Researcher: The starting design is a 64-residue minibinder against the UPF0398 protein LCK_00599 from Leuconostoc citreum.

The target sequence is: MSRLWITGYRSYEIGTFGDKDPKILVMKYAIKQLVRQQLENGLEWVLTGGQLGVEQWTIEVVLALKKDWPMLKVAMMLPFEDFGSQWQPNSQSKLQVLKQGVDFVDSVSHATYQGPGQLQNYQAFMLNHTDAALLFYDPEFEGKAKYDYKIIQQHQRKTPYPLTLIDMDQLQDYATTYSEQQAENDFFE

The starting binder is: MISNYRGYPSPEAFREAVRAGDPRALDAKHDPSNDLEHEASGEALRRAEEQNREALRKLEELLR

The predicted pose of the binder on its target:
């Protein structure tokens, strides 16, 4: 596949506290490993949004990976024009920094938020411009990504569209592997 | 624990966090994603599609 839609939990859904929260580090590690695997399979573009959590962490990971994989590109697609404008100042600043770093950024709707039609249009846009999805979501632990999970499943009934679903058990496996690597690195430092 | 109520165990817990000025709760209250519980009308969806023509053109050119 050449174009991957990555999305998942919002940061506030996971209970993250600061940039050094272990859950963020594990999530970024998982995103990194999964994107690297897809680079070996011809990945060219990561498409994601600007949402707090997995989407922003994905951008950070991809920007770091571009140093070793300069052909890798990332697009930030926002669902509407004023996305993030009501967030706290620190969150707004982070979004602005990420916008400046990506290969492409635009809002799918060039209007301010008006209702669910813009959100449905955004989901359709993301599905129609990607070959597969990577979704950080566990149906046993519902979050806002449930709507993306539902629309991806509906899309799969109409056309082949691979979905990699990363649930809590798989995140725990990544957490274990990450911890083993950190212990190994600390020993040699 | 993950929860559908903007990551809080109850509406009251969320409201308390907002009243306390928790920056995470203040950001969470501006997530419109639950509006997807109700499908948009055909006219609203068509209007949204018309609003995306320029972004669509730019991205499709880059992805070719």
């Amino acid at each position: 596949m050449s174009r991957l839609w990555i999305t998942g939990y919002r940061s506030y859904e996971i209970g993250t506290f600061g940039d050094k929260d272990p859950k963020i580090l594990v999530m970024k590690y998982a995103i990194k490993q999964l994107v690297r695997q897809q680079l070996e399979n011809g990945l060219e573009w990561v498409l994601t949004g600007g949402q707090l959590g997995v989407e922003q962490w994905t951008i950070e990971v991809v920007l770091a990976l571009k140093k070793d994989w300069p052909m890798l590109k990332v697009a930030m697609m926002l669902p509407f024009e004023d996305f993030g404008s009501q967030w706290q100042p620190n969150s707004q600043s982070k979004l602005q920094v990420l916008k400046q770093g990506v290969d492409f950024v635009d809002s799918v709707s060039h209007a301010t938020y008006q209702g669910p039609g813009q959100l449905q249009n955004y989901q359709a846009f993301m599905l129609n411009h990607t070959d597969a999805a990577l979704l950080f979501y566990d149906p046993e632990f519902e979050g806002k990504a449930k709507y993306d999970y539902k629309i991806i499943q509906q899309h799969q009934r109409k056309t082949p569209y691979p979905l990699t679903l990363i649930d809590m058990d798989q995140l725990q496996d990544y957490a274990t592997t990450y911890s083993e690597q950190q212990a190994e690195n600390d020993f040699f430092e | 624990m993950i929860s559908n109520y903007r990551g809080y165990p109850s509406p009251e817990a969320f409201r308390e966090a907002v009243r306390a000025g928790d920056p995470r709760a203040l950001d969470a209250k501006h997530d419109p994603s639950n509006d997807l519980e109700h499908e948009a009308s055909g006219e609203a969806l068509r209007r949204a599609e018309e609003q995306n023509r320029e972004a669509l053109r730019k991205l499709e050119e880059l992805l070719r």

How does it sit?

Modeller: Every structure and every change in binding described here is a prediction, with no measurement behind it. The binder's second and third helices and their connecting loop form one patch. There its Asp27 hydrogen-bonds to target Gln88 and Ser91, its Asp31 makes a salt bridge with target Arg10, and its Pro32 and Leu36 rest among target Phe80, Tyr113, Leu119 and Tyr147. The fourth helix runs past target Asn121 and Ser109, then lays several leucines along a largely aromatic surface formed by target Trp45, Phe104, Phe125 and His129.

Researcher: What does binder Asp35 to Glu do in the third helix?

Modeller: Computed binding stays about level. Both acids hydrogen-bond to target Tyr113 and touch Pro116. The longer glutamate also leans on that tyrosine, to no evident benefit, so the starting design remains the current lead.

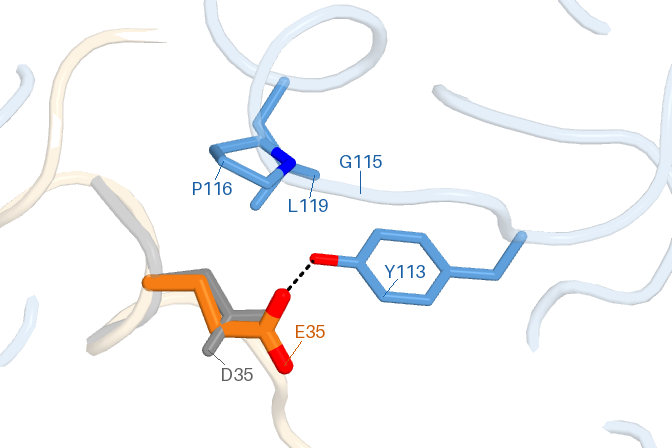
Asp35 to Glu near target Tyr113 and Pro116, with the old side chain gray, the new one orange and target residues blue. Only one of the repeated predictions is pictured each time, with dashes for its possible hydrogen bonds; the text goes by what most predictions agree on, which may be fewer bonds.

Researcher: And Arg24 to Gln, in the binder's second helix?

Modeller: There is no appreciable change in computed binding. Glutamine lies against target Tyr12 as arginine does, suggesting that this contact needs no positive charge. The replacement is not kept.

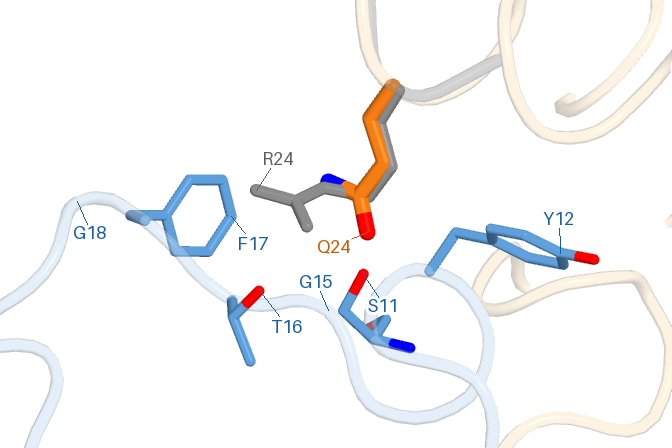
Arg24 to Gln beside target Tyr12 and Thr16.

Researcher: What if Arg24 to Gln comes together with Asn34 to Ser, Glu39 to Ala and Leu56 to Ser?

Modeller: Computed binding goes up, and this becomes the current lead. Binder Gln24 still rests on target Tyr12. In the third helix, Ser34 keeps asparagine's hydrogen bond to target Lys144 but gives up the packing there and the bond to Tyr147. Binder loop position 39 sheds a charge and only grazes target Gln120 either way. In the fourth helix, Ser56 trades leucine's packing against target Phe125 and His129 for a hydrogen bond to that histidine. No single replacement can take the credit, and Gln24 alone is neutral.

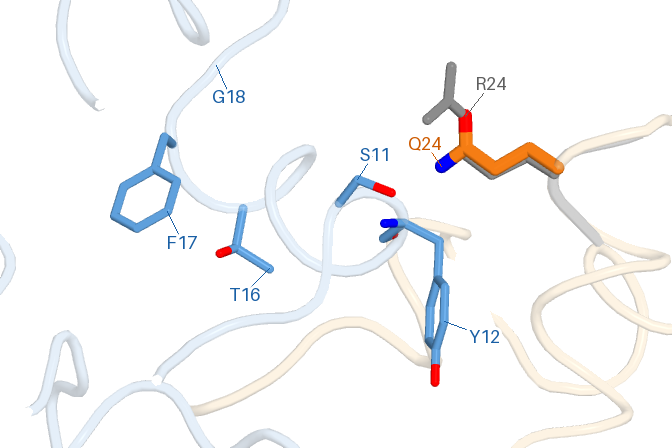
Arg24 to Gln, one of the combined replacements, near target Tyr12, Thr16 and Phe17.

Researcher: On that background, how does Lys58 to Asn fare in the fourth helix?

Modeller: It leaves computed binding much the same and is not carried forward. Asparagine keeps lysine's contact with target Phe104 but loses the salt bridge to Asp106, so that bridge appears dispensable here.

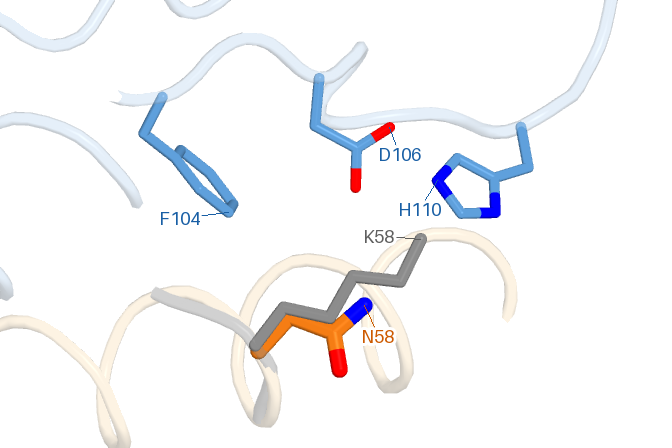
Lys58 to Asn beside target Phe104 and Asp106.

Researcher: What about its neighbor, Leu59 to Lys?

Modeller: That is computed to be unfavorable. Leucine sits among target Phe104, Phe125 and His129. Lysine leaves the histidine and reaches target Met77, Asp106 and the Ser107 backbone, gaining a salt bridge and a hydrogen bond. These probably fail to repay the cost of drawing a charge out of water into aromatic surroundings. Leucine stays.

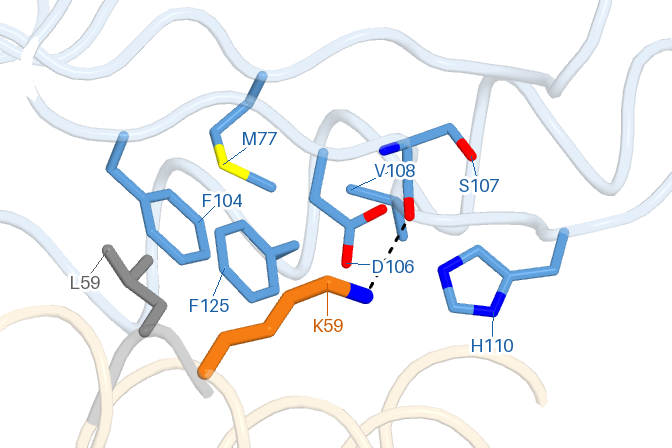
Leu59 to Lys among target Met77, Phe104, Asp106 and Phe125.

Researcher: What happens with His30 to Phe, in the second helix?

Modeller: Computed binding goes down, so histidine is retained. Either ring lies against target Gln86, and the local contacts do not explain the drop. Elsewhere, binder Arg6 loses touch with target Tyr12, and binder Ala55 with target Asp106.

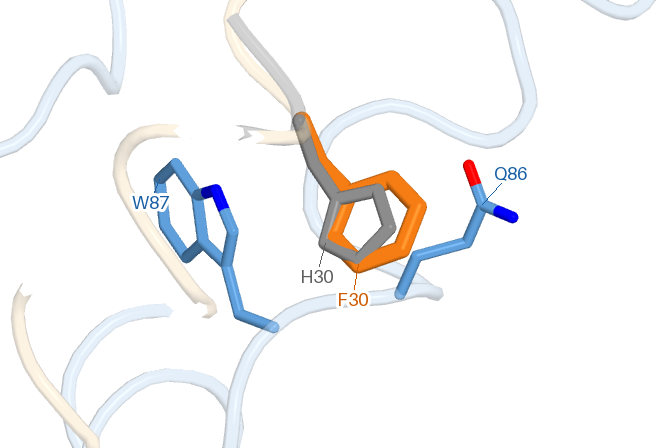
His30 to Phe next to target Gln86 and Trp87.

Researcher: And Leu62 to Met, near the binder's C-terminus?

Modeller: The trial is computed to be neutral, leaving the current lead in place. Methionine covers target Trp45 and Phe104 just as leucine does, so a more flexible hydrophobic chain of similar size seems to add nothing.

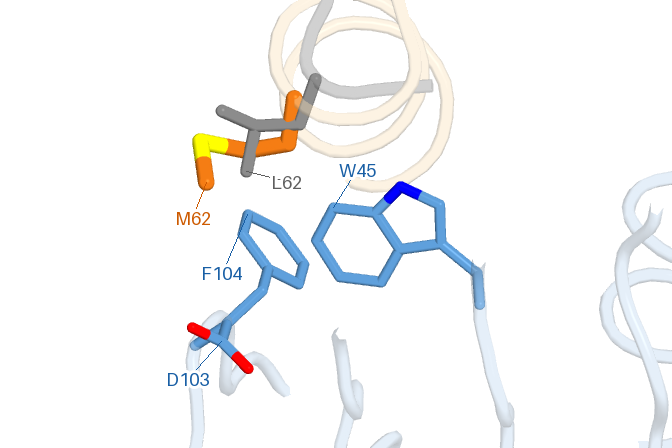
Leu62 to Met beside target Trp45 and Phe104.

Researcher: How about Glu49 to His, earlier in that helix?

Modeller: Computed binding hardly moves, and glutamate stays. It only brushes target Asn121, whereas histidine presses against that residue and hydrogen-bonds to it. However, binder Asn52 loses its own bond to the same asparagine, so one interaction may simply substitute for another.

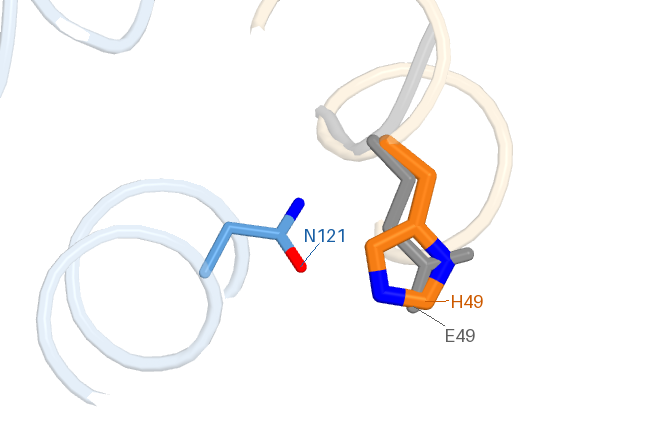
Glu49 to His next to target Asn121.

Researcher: What does binder Leu59 to Tyr give?

Modeller: Computed binding probably goes down, though that is uncertain. Tyrosine keeps leucine's contacts with target Phe104, Phe125 and His129 and adds Leu47. Further along the helix, binder Ala48 and Gln51 lose hydrogen bonds to target Asn121 and Ser109, respectively. The larger ring may nudge the helix out of place. The current lead keeps leucine.

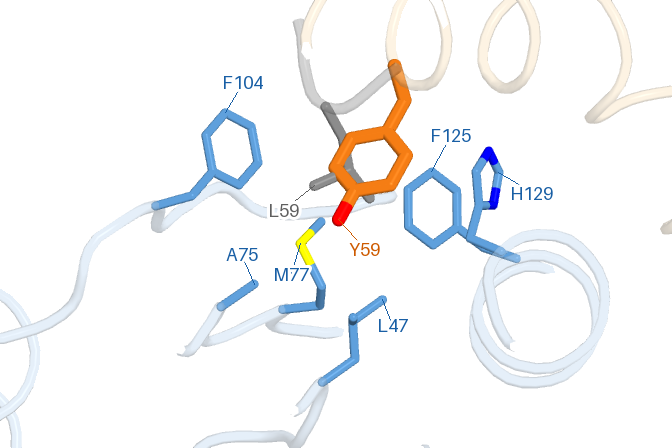
Leu59 to Tyr among target Leu47, Phe104, Phe125 and His129.

Researcher: And Ser56 to Thr, one helical turn away?

Modeller: This is computed to be slightly favorable and joins the current lead. Serine's hydrogen bond to target His129 disappears, and threonine only skims that residue and Phe125. Meanwhile binder Leu45 gains contact with target Gln120, and binder Gln51 a backbone hydrogen bond with target His110. The small benefit may come from how the whole helix settles.

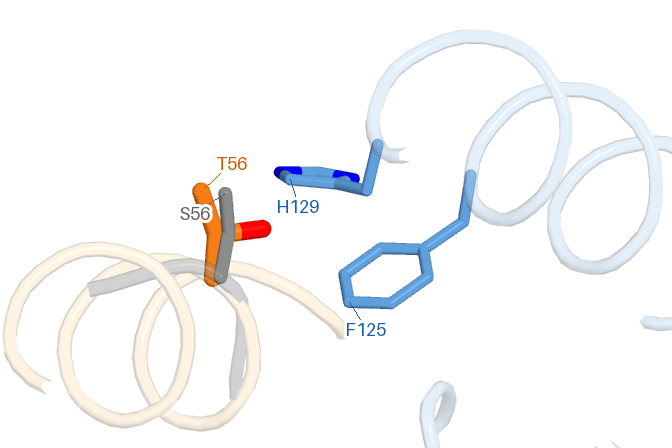
Ser56 to Thr near target Phe125 and His129.

Researcher: What about Ser3 to Glu, in the binder's N-terminal loop?

Modeller: Computed binding is essentially unchanged, and the replacement is dropped. Serine has only a glancing contact with target Glu13, and glutamate finds no lasting partner. Nearby binder residues pick up contacts with target Ile14 and Lys23, while others are lost elsewhere.

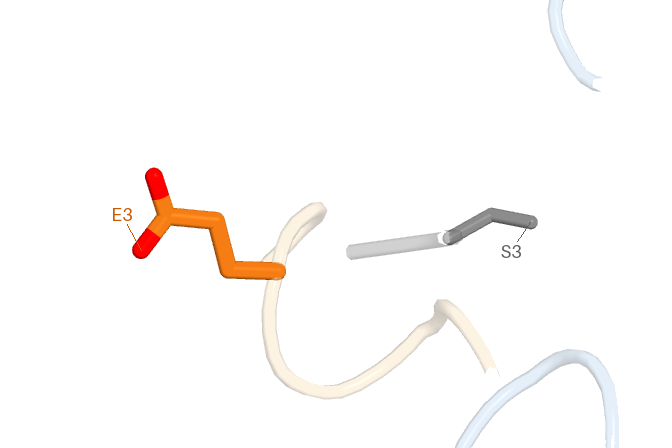
Ser3 to Glu, with the old binder laid onto the new pose and no target residue near enough to draw.

Researcher: How does Ser33 to Asp do in the third helix?

Modeller: It is computed to be unfavorable, so serine remains. Its hydrogen bond to target Arg10 becomes a salt bridge with aspartate, and contact with target Lys144 persists, but binder Ser34 loses its bond to that lysine. Binder Asp31 already pairs with the arginine, so another acid may crowd negative charge into an established polar network.

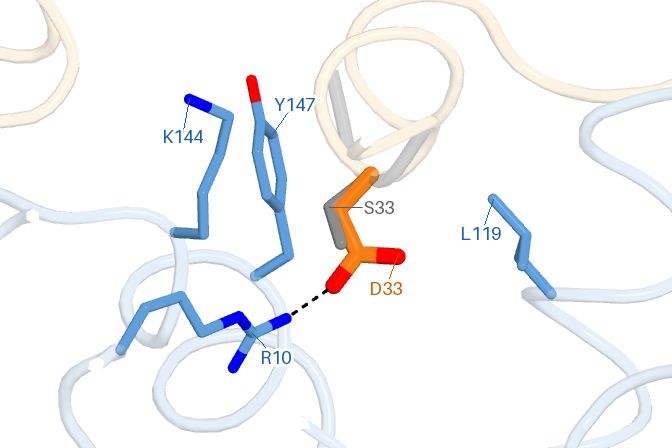
Ser33 to Asp near target Arg10, Lys144 and Tyr147.

Researcher: And Gln51 to Leu, in the fourth helix?

Modeller: Computed binding falls. Glutamine hydrogen-bonds to target Ser109, nestles against it and Ala111, and pairs backbone to backbone with His110. Leucine makes only faint contact with this stretch. The amide probably holds the helix against it in a way that a hydrocarbon cannot, and glutamine is kept.

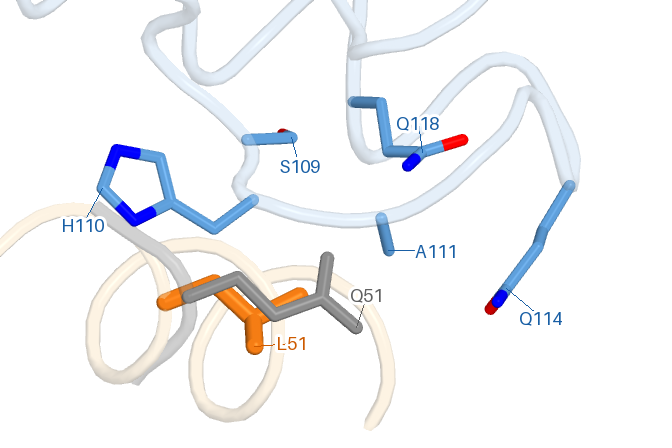
Gln51 to Leu beside target Ser109, His110 and Ala111.

Researcher: What comes of combining binder Leu26 to Gln, Ser34 to Trp, Asp35 to Trp and Leu63 to Gln?

Modeller: Computed binding goes down sharply, and none is kept. In the current lead, Leu26 in the second helix touches target Gln88, while Ser34 and Asp35 in the third hydrogen-bond to target Lys144 and Tyr113. Leu63 in the fourth meets target Arg3, Trp45 and His129. The variant cannot be placed reliably, so its contacts are unknown. Adjacent tryptophans may overfill a site suited to small polar residues, but the blame cannot be assigned to any one replacement.

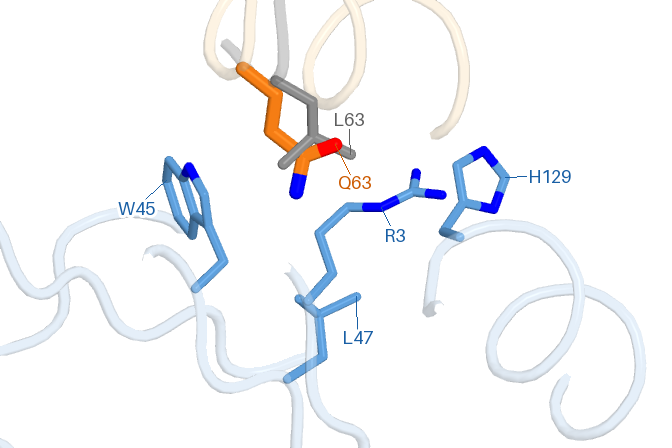
Leu63 to Gln, one of the combined replacements, with target Arg3, Trp45 and His129.

Researcher: What about Pro32 to Tyr, where the third helix begins?

Modeller: Computed binding holds roughly steady. Tyrosine preserves proline's contacts with target Phe80 and Tyr113, loses Leu119 and adds a hydrogen bond to Gln86. The site seems to tolerate a larger ring without rewarding it, and proline stays.

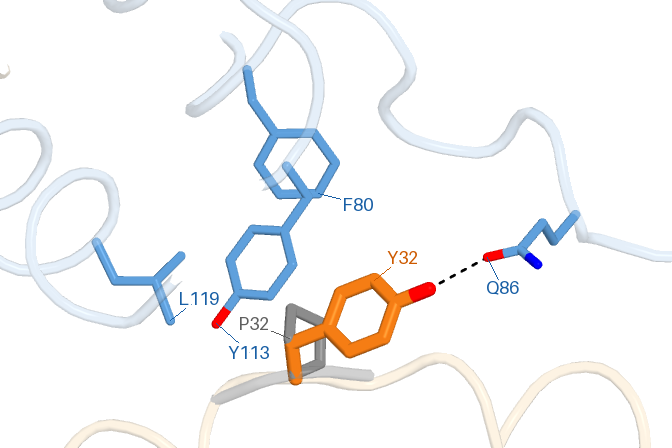
Pro32 to Tyr among target Phe80, Gln86, Tyr113 and Leu119.

Researcher: And Leu62 to Ala, in the fourth helix?

Modeller: Computed binding goes up, making this the current lead. Alanine still touches target Phe104 but no longer reaches Trp45, and no new contact accounts for the gain. Since methionine is level with leucine, one possibility is that a small, helix-favoring residue fits this spot more comfortably than either bulky one.

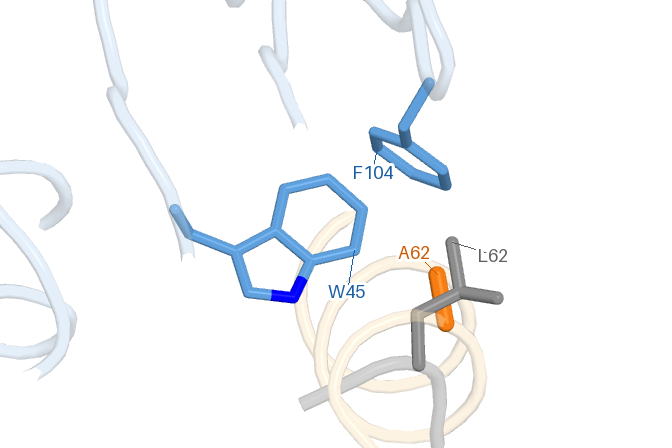
Leu62 to Ala beside target Trp45 and Phe104.

Researcher: How does Lys58 to Arg fare in the same helix?

Modeller: It is computed to be slightly favorable and is carried forward. Arginine retains lysine's contact with target Phe104 and its salt bridge to Asp106, and also lies against that aspartate. Because asparagine loses the bridge at little cost, the gain may reflect the fit of arginine's broad, flat tip more than charge alone.

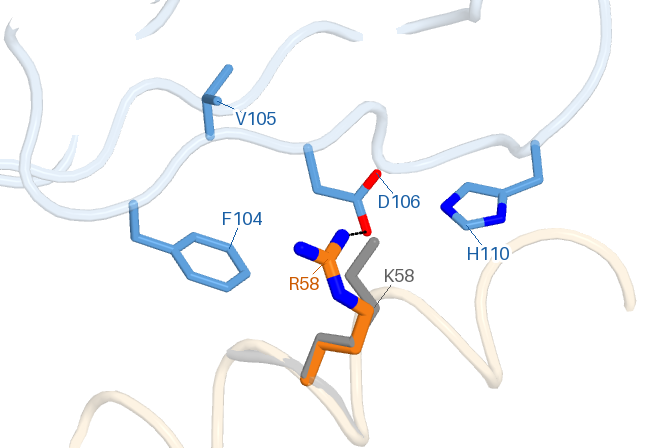
Lys58 to Arg near target Phe104, Asp106 and His110.

Researcher: Which design is best overall?

Modeller: The one carrying Arg24 to Gln, Asn34 to Ser, Glu39 to Ala, Leu56 to Thr by way of serine, Lys58 to Arg and Leu62 to Ala. Its computed binding is far above that of the starting design, with moderate confidence in the predicted interface.

Its sequence is: MISNYRGYPSPEAFREAVRAGDPQALDAKHDPSSDLEHAASGEALRRAEEQNREATRRLEEALR

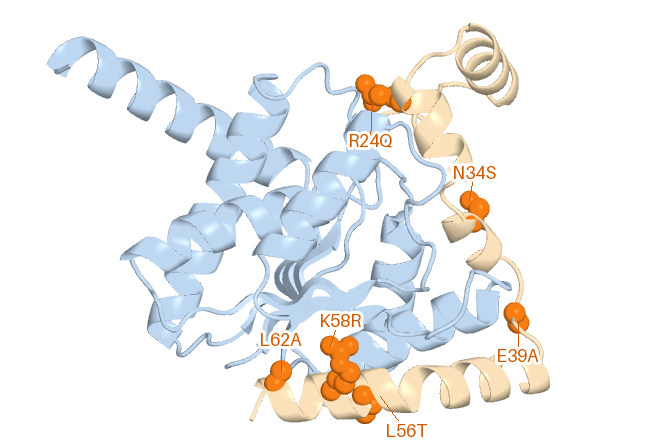
The whole final complex, with the target pale blue, the binder pale orange and side chains that differ from the start as orange spheres.

Researcher: What does this target want from a binder?

Modeller: Around target Arg10 and Lys144, the predictions favor keeping binder Asp31 alongside small, neutral, polar residues at 33 and 34. Binder Asp27 and Leu36 also hold their places in this patch, though they, like Asp31, are never varied. Binder position 32 accepts proline or tyrosine, 35 accepts either acid, and 30 does better with histidine than phenylalanine.

Along the binder's fourth helix, the predictions favor a hydrogen-bonding glutamine at 51 facing target Ser109, and leucine at 59 against target Phe104 and Phe125. Around these they prefer a small alanine at 62 and, by slight margins, threonine over serine at 56 and arginine over lysine at 58.

They disfavor lysine and probably tyrosine at binder position 59, leucine at 51, an extra acid at 33, and the combination that includes tryptophans at 34 and 35. A new salt bridge or hydrogen bond does not by itself raise computed binding here, so each should be weighed against the contacts it displaces.